# Minibinder variants against the ribosome maturation factor RimM

## The starting design and its pose

The starting design was an 89-residue minibinder that laid its first and third helices against strands and loops of RimM, a ribosome maturation factor from Enterobacterales. Every complex described here was modelled, and every binding outcome was predicted from those models rather than measured.

Target sequence: MNKLLSSIITAAQVKPIKPIIIGKIKSAYGIRGQLKVVSFTKETANIFTYQPWFVKKNQWQQIKLESWKLYNKNLIISIINIKNREAAILLTNCEIVIETAQLPELEKGQYYWKDLIGCQVITVNGYNMGKVVNLIETGSNEVLVVKSNPKDAFGIRERLIPFLDIQVIKNVDIMAKFIEVIWDPKF

Starting binder sequence: MNRIETLLNFLKKIKKFLEKSKKDTEEKKEMLKDVKKIIKELEKAIKDGDYDEEEEFQRGDKKATFQSLLFLFVYNYKRYFKLAEKENQ

Folding the sequences together gives this model.
Amino acid sequence: MNKLLSSIITAAQVKPIKPIIIGKIKSAYGIRGQLKVVSFTKETANIFTYQPWFVKKNQWQQIKLESWKLYNKNLIISIINIKNREAAILLTNCEIVIETAQLPELEKGQYYWKDLIGCQVITVNGYNMGKVVNLIETGSNEVLVVKSNPKDAFGIRERLIPFLDIQVIKNVDIMAKFIEVIWDPKF
Amino acid sequence: MNRIETLLNFLKKIKKFLEKSKKDTEEKKEMLKDVKKIIKELEKAIKDGDYDEEEEFQRGDKKATFQSLLFLFVYNYKRYFKLAEKENQ
């Protein structure tokens, strides 16, 4: 197949299927076409495990990374064929997107989710917010779907509680079937 | 109330916190801009009936799934948590 035809075919069919935003290109870095990136993934370097990336400037483009590094807590990338600051600036503020099908590599084991389902979710102040009935995977942390008790004091039928260790999740006791959370039960 | 409306209500809570914050940092300004954009897009999707909890819905010039909205929610919750901690010190 002619290289030009392959490039045209790729460009015409670049739109990601069921896109998920996993990061953002912030700004040009230096004069050789490098870029600063903000990662929305649970661990910063995980954003690079998702290939290919898609961005939209005028139309969807699939981008191919050449290299990356972490410098002063900044993610710095090089993109193949982007070699000067002028070209890099054209990509600033673009969202970094992947297809939903790429998510399975971040999926928790089914056994682990199974152990969380059915747990009571109780705030650190003792308020019982209900039971975990499902989990939803994102490109970052899982989210607990908590079905509220029928007589919930706040009239909330379902809560979506991010599974964020330390910030939200204080304790998980699989044997006792409860999860202790730091969470405002009004949400 | 469905899940999209739940996320919207929470994002509005975050927006209100940011608008009342006495600190005028670049992090706050950037977060407020991000949250307002998401709220606007969710409100449009709800008004037009152009959403499904398990399906893609329109977001600007690209489709987004409920998973991608939930990802953005988690991301902004982390930022909110950090700001709320600093203001309560």

On binder helix 1, Arg3 formed a salt bridge with target Glu158 and, together with Leu7, rested against target Leu160. Binder Phe10 met target Trp183 and Phe187, while binder Lys13 paired with target Asp184 and lay along Phe187. Outside the helices, binder Arg59 formed a salt bridge with target Glu95.

Helix 3 supplied a long, mostly hydrophobic face. Its Phe66 and Leu70 covered the area around target Ile136, and its Gln67 hydrogen-bonded to the backbone of target Glu137. Binder Phe71 and Tyr75 met target Phe40. Binder Phe73, Val74, Tyr77 and Phe81 lined the target stretch from Pro162 to Val168, and binder Lys78 hydrogen-bonded to target Ser140 and Asn141.

## The target's aromatic residues

Round 1 modified the binder through Tyr77Gln, and its predicted affinity for the target fell. The helix 3 tyrosine had nestled against target Leu164, Val168 and Trp183, whereas the glutamine variant could not be placed reliably. A polar amide was probably a poor partner for this hydrophobic cluster. The starting design remained the baseline, the best design so far and the one on which the next round was built.

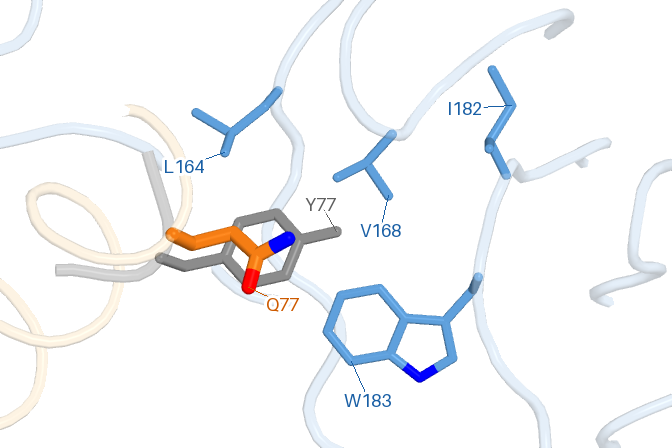
Tyr77Gln is overlaid on the earlier pose near target Leu164, Val168 and Trp183, with the old side chain gray, the new one orange and target residues blue. The close-ups each come from a single predicted structure, whose polar contacts are dashed; some don't hold up in repeat predictions, and the text doesn't count them.

With Phe10Glu and Lys13Tyr in round 2, the binder's computed affinity fell sharply. These helix 1 positions had covered target Trp183 and Phe187 and supplied the salt bridge to Asp184, and no dependable pose emerged for the variant. The pair put a negative charge beside aromatic rings and removed a positive charge beside an aspartate. Either could have been costly, and neither was kept.

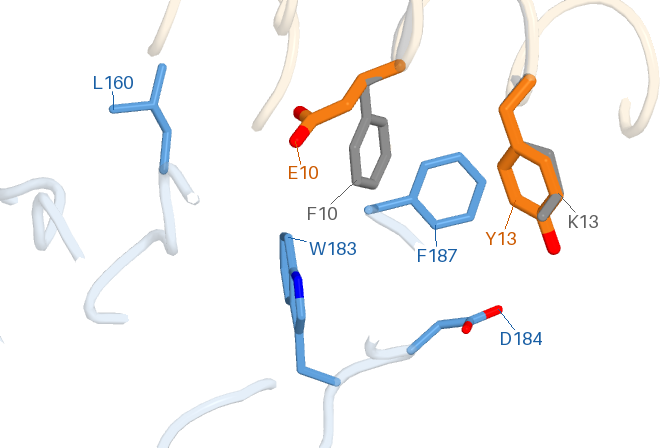
Phe10Glu and Lys13Tyr are overlaid on the earlier pose beside target Leu160, Trp183, Asp184 and Phe187.

For Glu30Gln and Tyr75Ala in round 3, the predicted effect on binding was strongly unfavorable. Binder Glu30, on helix 2, had made no consistent target contact, while Tyr75 had leaned on target Phe40. Losing that aromatic contact seemed the likelier cause, although the mutations were not separated and the variant's placement was uncertain. The baseline stood.

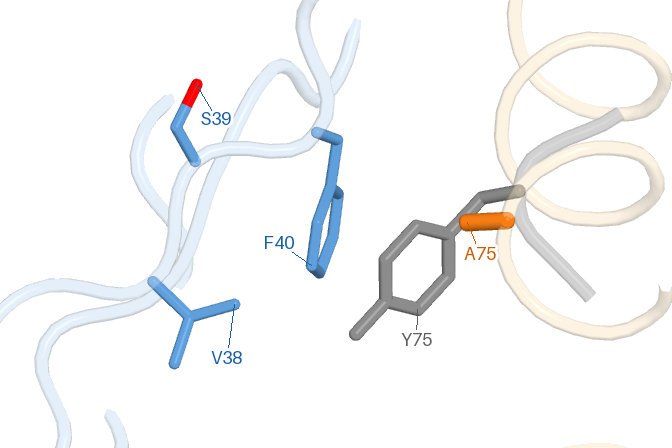
Tyr75Ala is overlaid on the earlier pose beside target Val38, Ser39 and Phe40.

According to the model, Lys13Ile in round 4 greatly lowered affinity for the target. Lysine had offered a flexible hydrocarbon stem to target Phe187 and a charged tip to Asp184. Isoleucine, shorter and branched near the backbone, had no such tip. The variant gave no trustworthy pose, but the result suggested that this target loop suited a long side chain with a charged, hydrogen-bonding end. Binder Lys13 was retained.

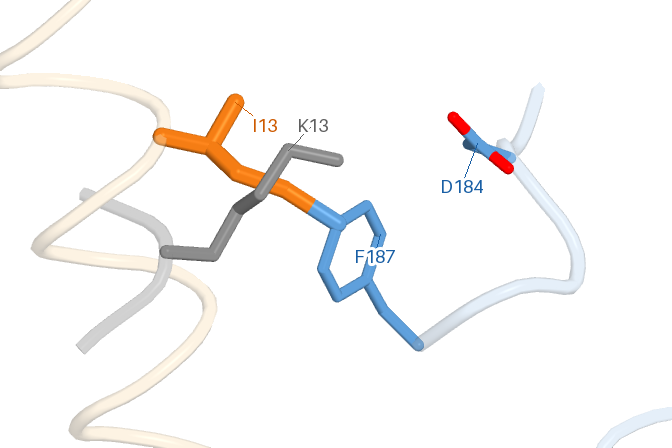
Lys13Ile is shown with target Asp184 and Phe187.

## Helix 3 along the Leu164 loop, and neighboring helix 1

Round 5 introduced Phe81Tyr, and the binder's predicted affinity held about steady. Both rings, late in helix 3, rested against target Gln167. The added hydroxyl gained no hydrogen bond and apparently neither helped nor interfered, so the baseline was unchanged.

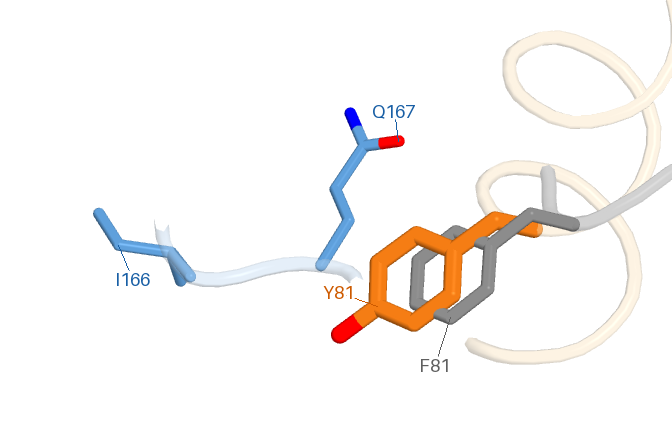
Phe81Tyr is shown with target Ile166 and Gln167.

With Phe10Gln and Tyr77Leu in round 6, modelled affinity fell. Both original rings had touched target Trp183, one from each helix, and the variant lacked a reliable pose. Removing them together may have left too little packing around the tryptophan, but this round could not assign the loss to either mutation. The pair was set aside.

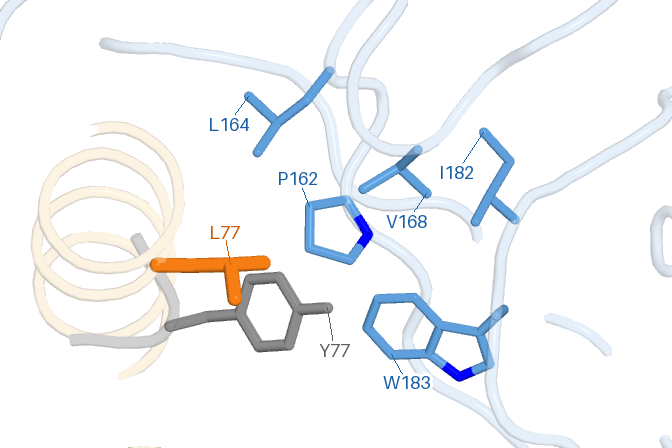
Tyr77Leu is shown among target Pro162, Leu164, Val168 and Trp183.

In round 7, the computed effect of Val74Ile on binding was unfavorable. The valine had sat against target Leu164, in the middle of the helix 3 contact face. Isoleucine added only a methylene group, so the site may have had little spare room, though the new pose was too uncertain to confirm crowding. Valine stayed.

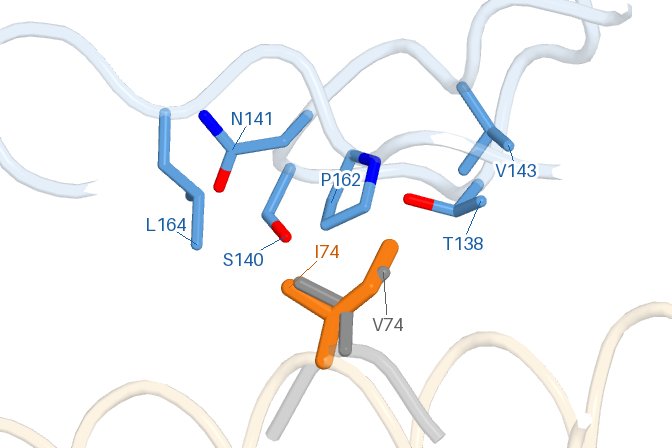
Val74Ile is shown among target Thr138, Asn141, Val143, Pro162 and Leu164.

Per the model, Asp61Ser and Tyr77Leu in round 8 probably left affinity about the same. Binder loop position 61 had no lasting target contact in either form. Binder Leu77 kept target Leu164 and Trp183 and exchanged Val168 for Pro162. The pose shifted, and binder Phe81 picked up target Leu164 and Val168, possibly compensating for the smaller side chain. A nonaromatic hydrophobe thus seemed tolerable at position 77 in this combination, but the baseline was not replaced.

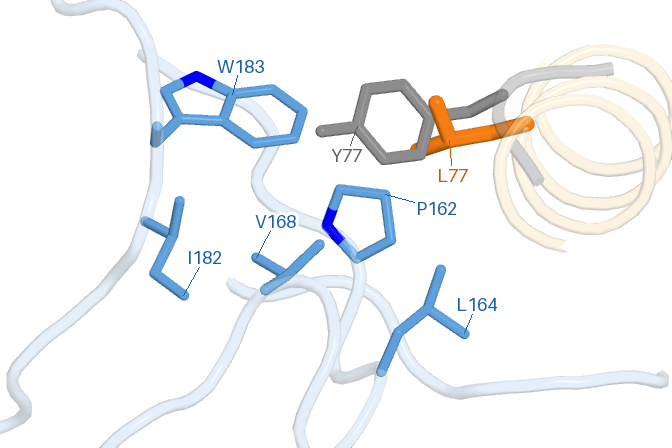
Tyr77Leu is shown with target Pro162, Leu164, Val168, Ile182 and Trp183.

Round 9 altered the binder through Lys13Met and Asp61Ile, and its predicted affinity dropped steeply. No convincing pose was obtained. Methionine preserved much of lysine's length and flexibility but could not form its salt bridge with target Asp184. This agreed with round 4 in suggesting that hydrocarbon alone was insufficient at position 13, although isoleucine in the binder loop, where Asp61 had no regular target partner, might also have contributed. Both mutations were dropped.

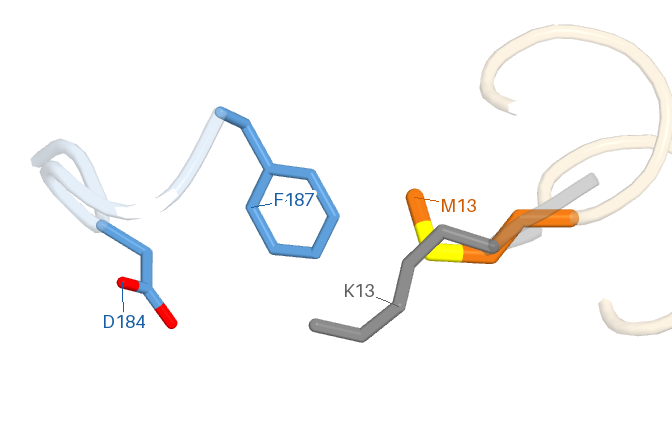
Lys13Met is shown with target Asp184 and Phe187.

## The rim of the interface

With Glu56Asp in round 10, expected affinity stayed roughly where it was. The glutamate, in a binder loop, had no persistent target contact, and the aspartate only grazed target Lys26. Shortening this peripheral side chain while preserving its charge appeared to matter little, and the baseline kept Glu56.

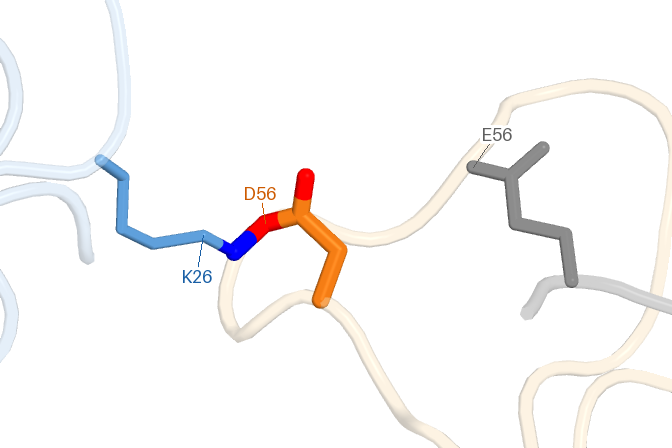
Glu56Asp is shown near target Lys26, with the old binder overlaid on the new pose.

For Phe81Leu in round 11, the predicted effect on binding was favorable. Leucine lay against target Gln167 just as phenylalanine had, so the contacts did not explain the gain. A compact aliphatic side chain may have fitted this edge better than either aromatic ring, or leucine's preference for helices may have helped. The Leu81 variant became the baseline.

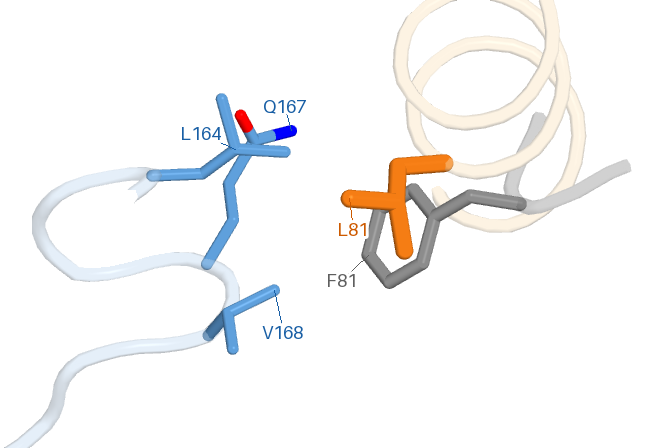
Phe81Leu is shown with target Leu164, Gln167 and Val168.

By the model's estimate, Glu56Gln in round 12 lowered affinity. In the new baseline, binder Glu56 had brushed target Lys18, whereas glutamine made no regular contact and the pose moved. Since aspartate had been tolerated, a negative charge near the target's lysines may have been useful, although such faint contacts were thin evidence. The mutation was not kept.

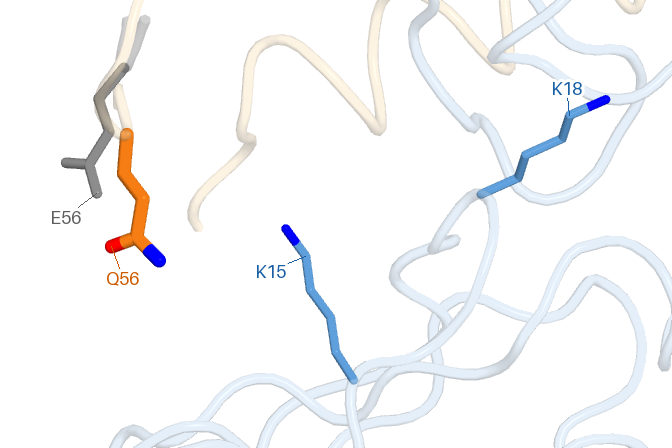
Glu56Gln is shown near target Lys15 and Lys18.

Round 13 changed the binder through Leu81Met, and its computed affinity fell. Leucine had sat against target Gln167, but methionine scarcely reached it. The more flexible, unbranched chain probably presented a less well-defined packing surface. Leu81 remained in the baseline.

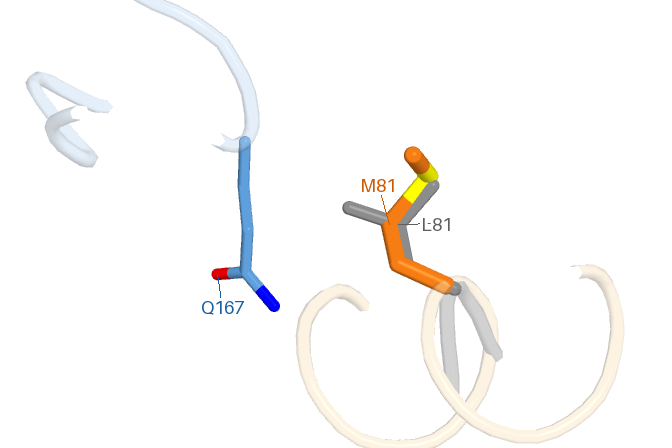
Leu81Met is shown beside target Gln167, with the old binder overlaid on the new pose.

## The Leu160 strand and the adjoining loop

With Phe10Gln alone in round 14, predicted affinity rose. Phenylalanine had contacted target Trp183 and Phe187. Glutamine gave up Trp183, kept Phe187, and both lay against target Leu160 and hydrogen-bonded to its backbone. The amide probably helped by satisfying a backbone group on the strand, which a phenyl ring could not do.

The pose also shifted. Relative to the baseline, binder Arg3 gained contact with target Val145, and binder Thr6 and Leu7 with target Leu160. Binder Lys13 lost its salt bridge to target Asp184, so that particular pairing was dispensable in this pose, and binder Lys78 lost its hydrogen bond to target Ser140. Phe10Gln was carried forward. Its different showing in round 6, alongside Leu77 and Phe81, suggested that its value depended on the residues in helix 3.

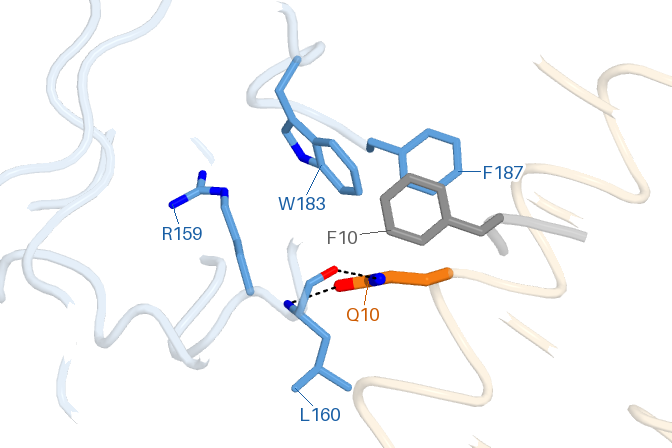
Phe10Gln is shown with target Arg159, Leu160, Trp183 and Phe187.

In round 15, the modelled effect of Arg3Asn on binding was unfavorable. At the start of helix 1, arginine had stretched across target Val145, Glu158 and Leu160 and formed a salt bridge with Glu158. Asparagine only skimmed these residues and Ile136. Binder Thr6 gained packing and a hydrogen bond with target Glu158, while binder Phe71 lost target Thr138. A short polar side chain probably covered this largely hydrophobic surface poorly, and the baseline stood.

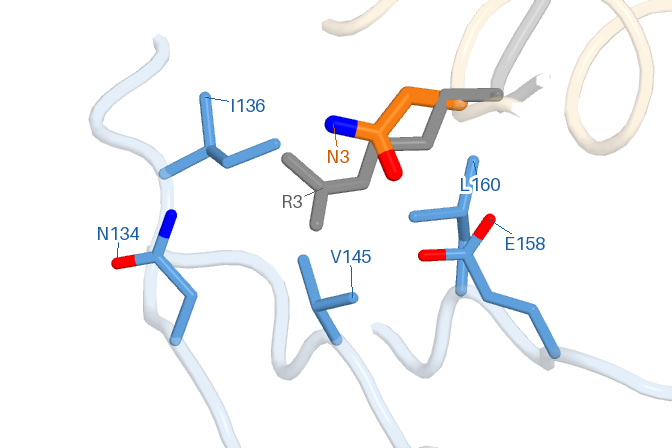
Arg3Asn is shown with target Ile136, Val145, Glu158 and Leu160.

Per the model, Lys78Gln and Ala84Lys in round 16 boosted affinity. Binder position 78 stayed against target Leu164 but switched its hydrogen bond from Asn141 to Gln167. Position 84, further along helix 3, made no sustained target contact before or after. Elsewhere, binder Thr6 gained a hydrogen bond to target Glu158, and binder Val74 regained contact with target Leu164. The contacts pointed toward Gln78, but an indirect contribution from Lys84 could not be excluded. Both entered the baseline.

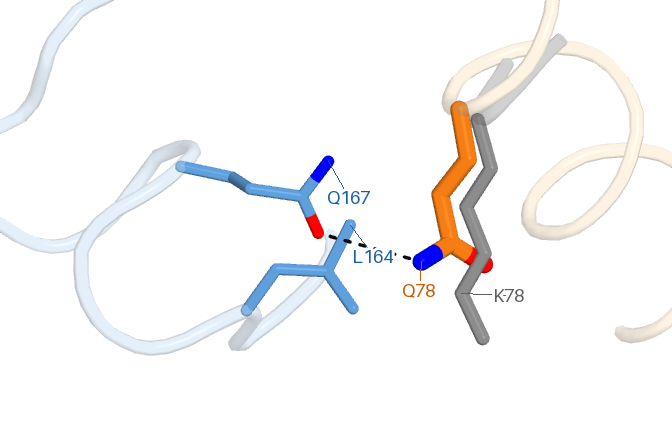
Lys78Gln is shown with target Leu164 and Gln167, with the old binder overlaid on the new pose.

Round 17 modified the binder through Arg3Leu and Arg59Phe, and its predicted affinity rose. Binder Leu3 kept target Val145 but gave up Leu160 and the Glu158 salt bridge. Arg59, on the binder's first strand, no longer had a stable target partner in this baseline, and phenylalanine found none. Binder Lys13 gained a hydrogen bond to the backbone of target Phe187, and binder Leu70 reached target Leu160, while binder Gln67 lost its bond to the backbone of target Glu137. Taken with round 15, this suggested that hydrocarbon against Val145 mattered more than charge at position 3, though neither mutation was tested alone. Both were kept.

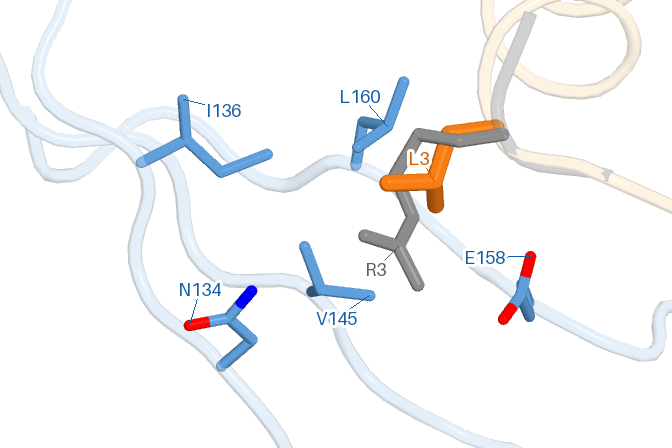
Arg3Leu is shown with target Ile136, Val145, Glu158 and Leu160.

## The interface as a whole

The best design of the series carried Arg3Leu, Phe10Gln, Arg59Phe, Lys78Gln, Phe81Leu and Ala84Lys. Its predicted binding ranked far above that of the starting design, and its interface was modelled with confidence.

Final binder sequence: MNLIETLLNQLKKIKKFLEKSKKDTEEKKEMLKDVKKIIKELEKAIKDGDYDEEEEFQFGDKKATFQSLLFLFVYNYQRYLKLKEKENQ

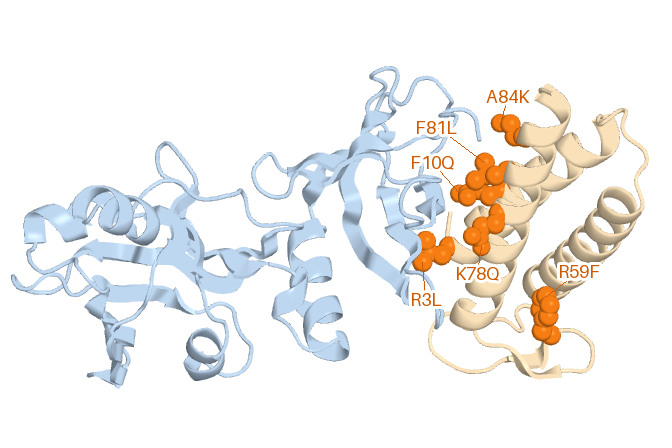
The whole final complex is shown with the target pale blue, the binder pale orange and the side chains that differ from the start as orange spheres.

The predictions favored a hydrophobic face spanning both contact helices. Binder Leu3 and Leu7 covered target Val145 and Leu160, binder Phe66 and Leu70 covered the area around target Ile136, and binder Phe73 and Val74 met target Pro162. Binder Tyr77 lay against target Trp183 and joined binder Ile14, Phe73 and Tyr80 around target Phe187.

Polar side chains were favored where they had partners: binder Gln10 at the backbone of target Leu160, binder Lys13 at the backbone of target Lys186 and Phe187, and binder Gln78 at target Gln167. The models also preferred leucine at binder position 81, an acidic residue at 56 and probably tyrosine at 75, although none of these made a steady contact in the final complex.

The changes to avoid, on these predictions, were replacing binder Lys13 with an uncharged hydrophobic residue, enlarging Val74, and putting a polar amide at position 3 or 77, where the target appeared to want a nonpolar surface.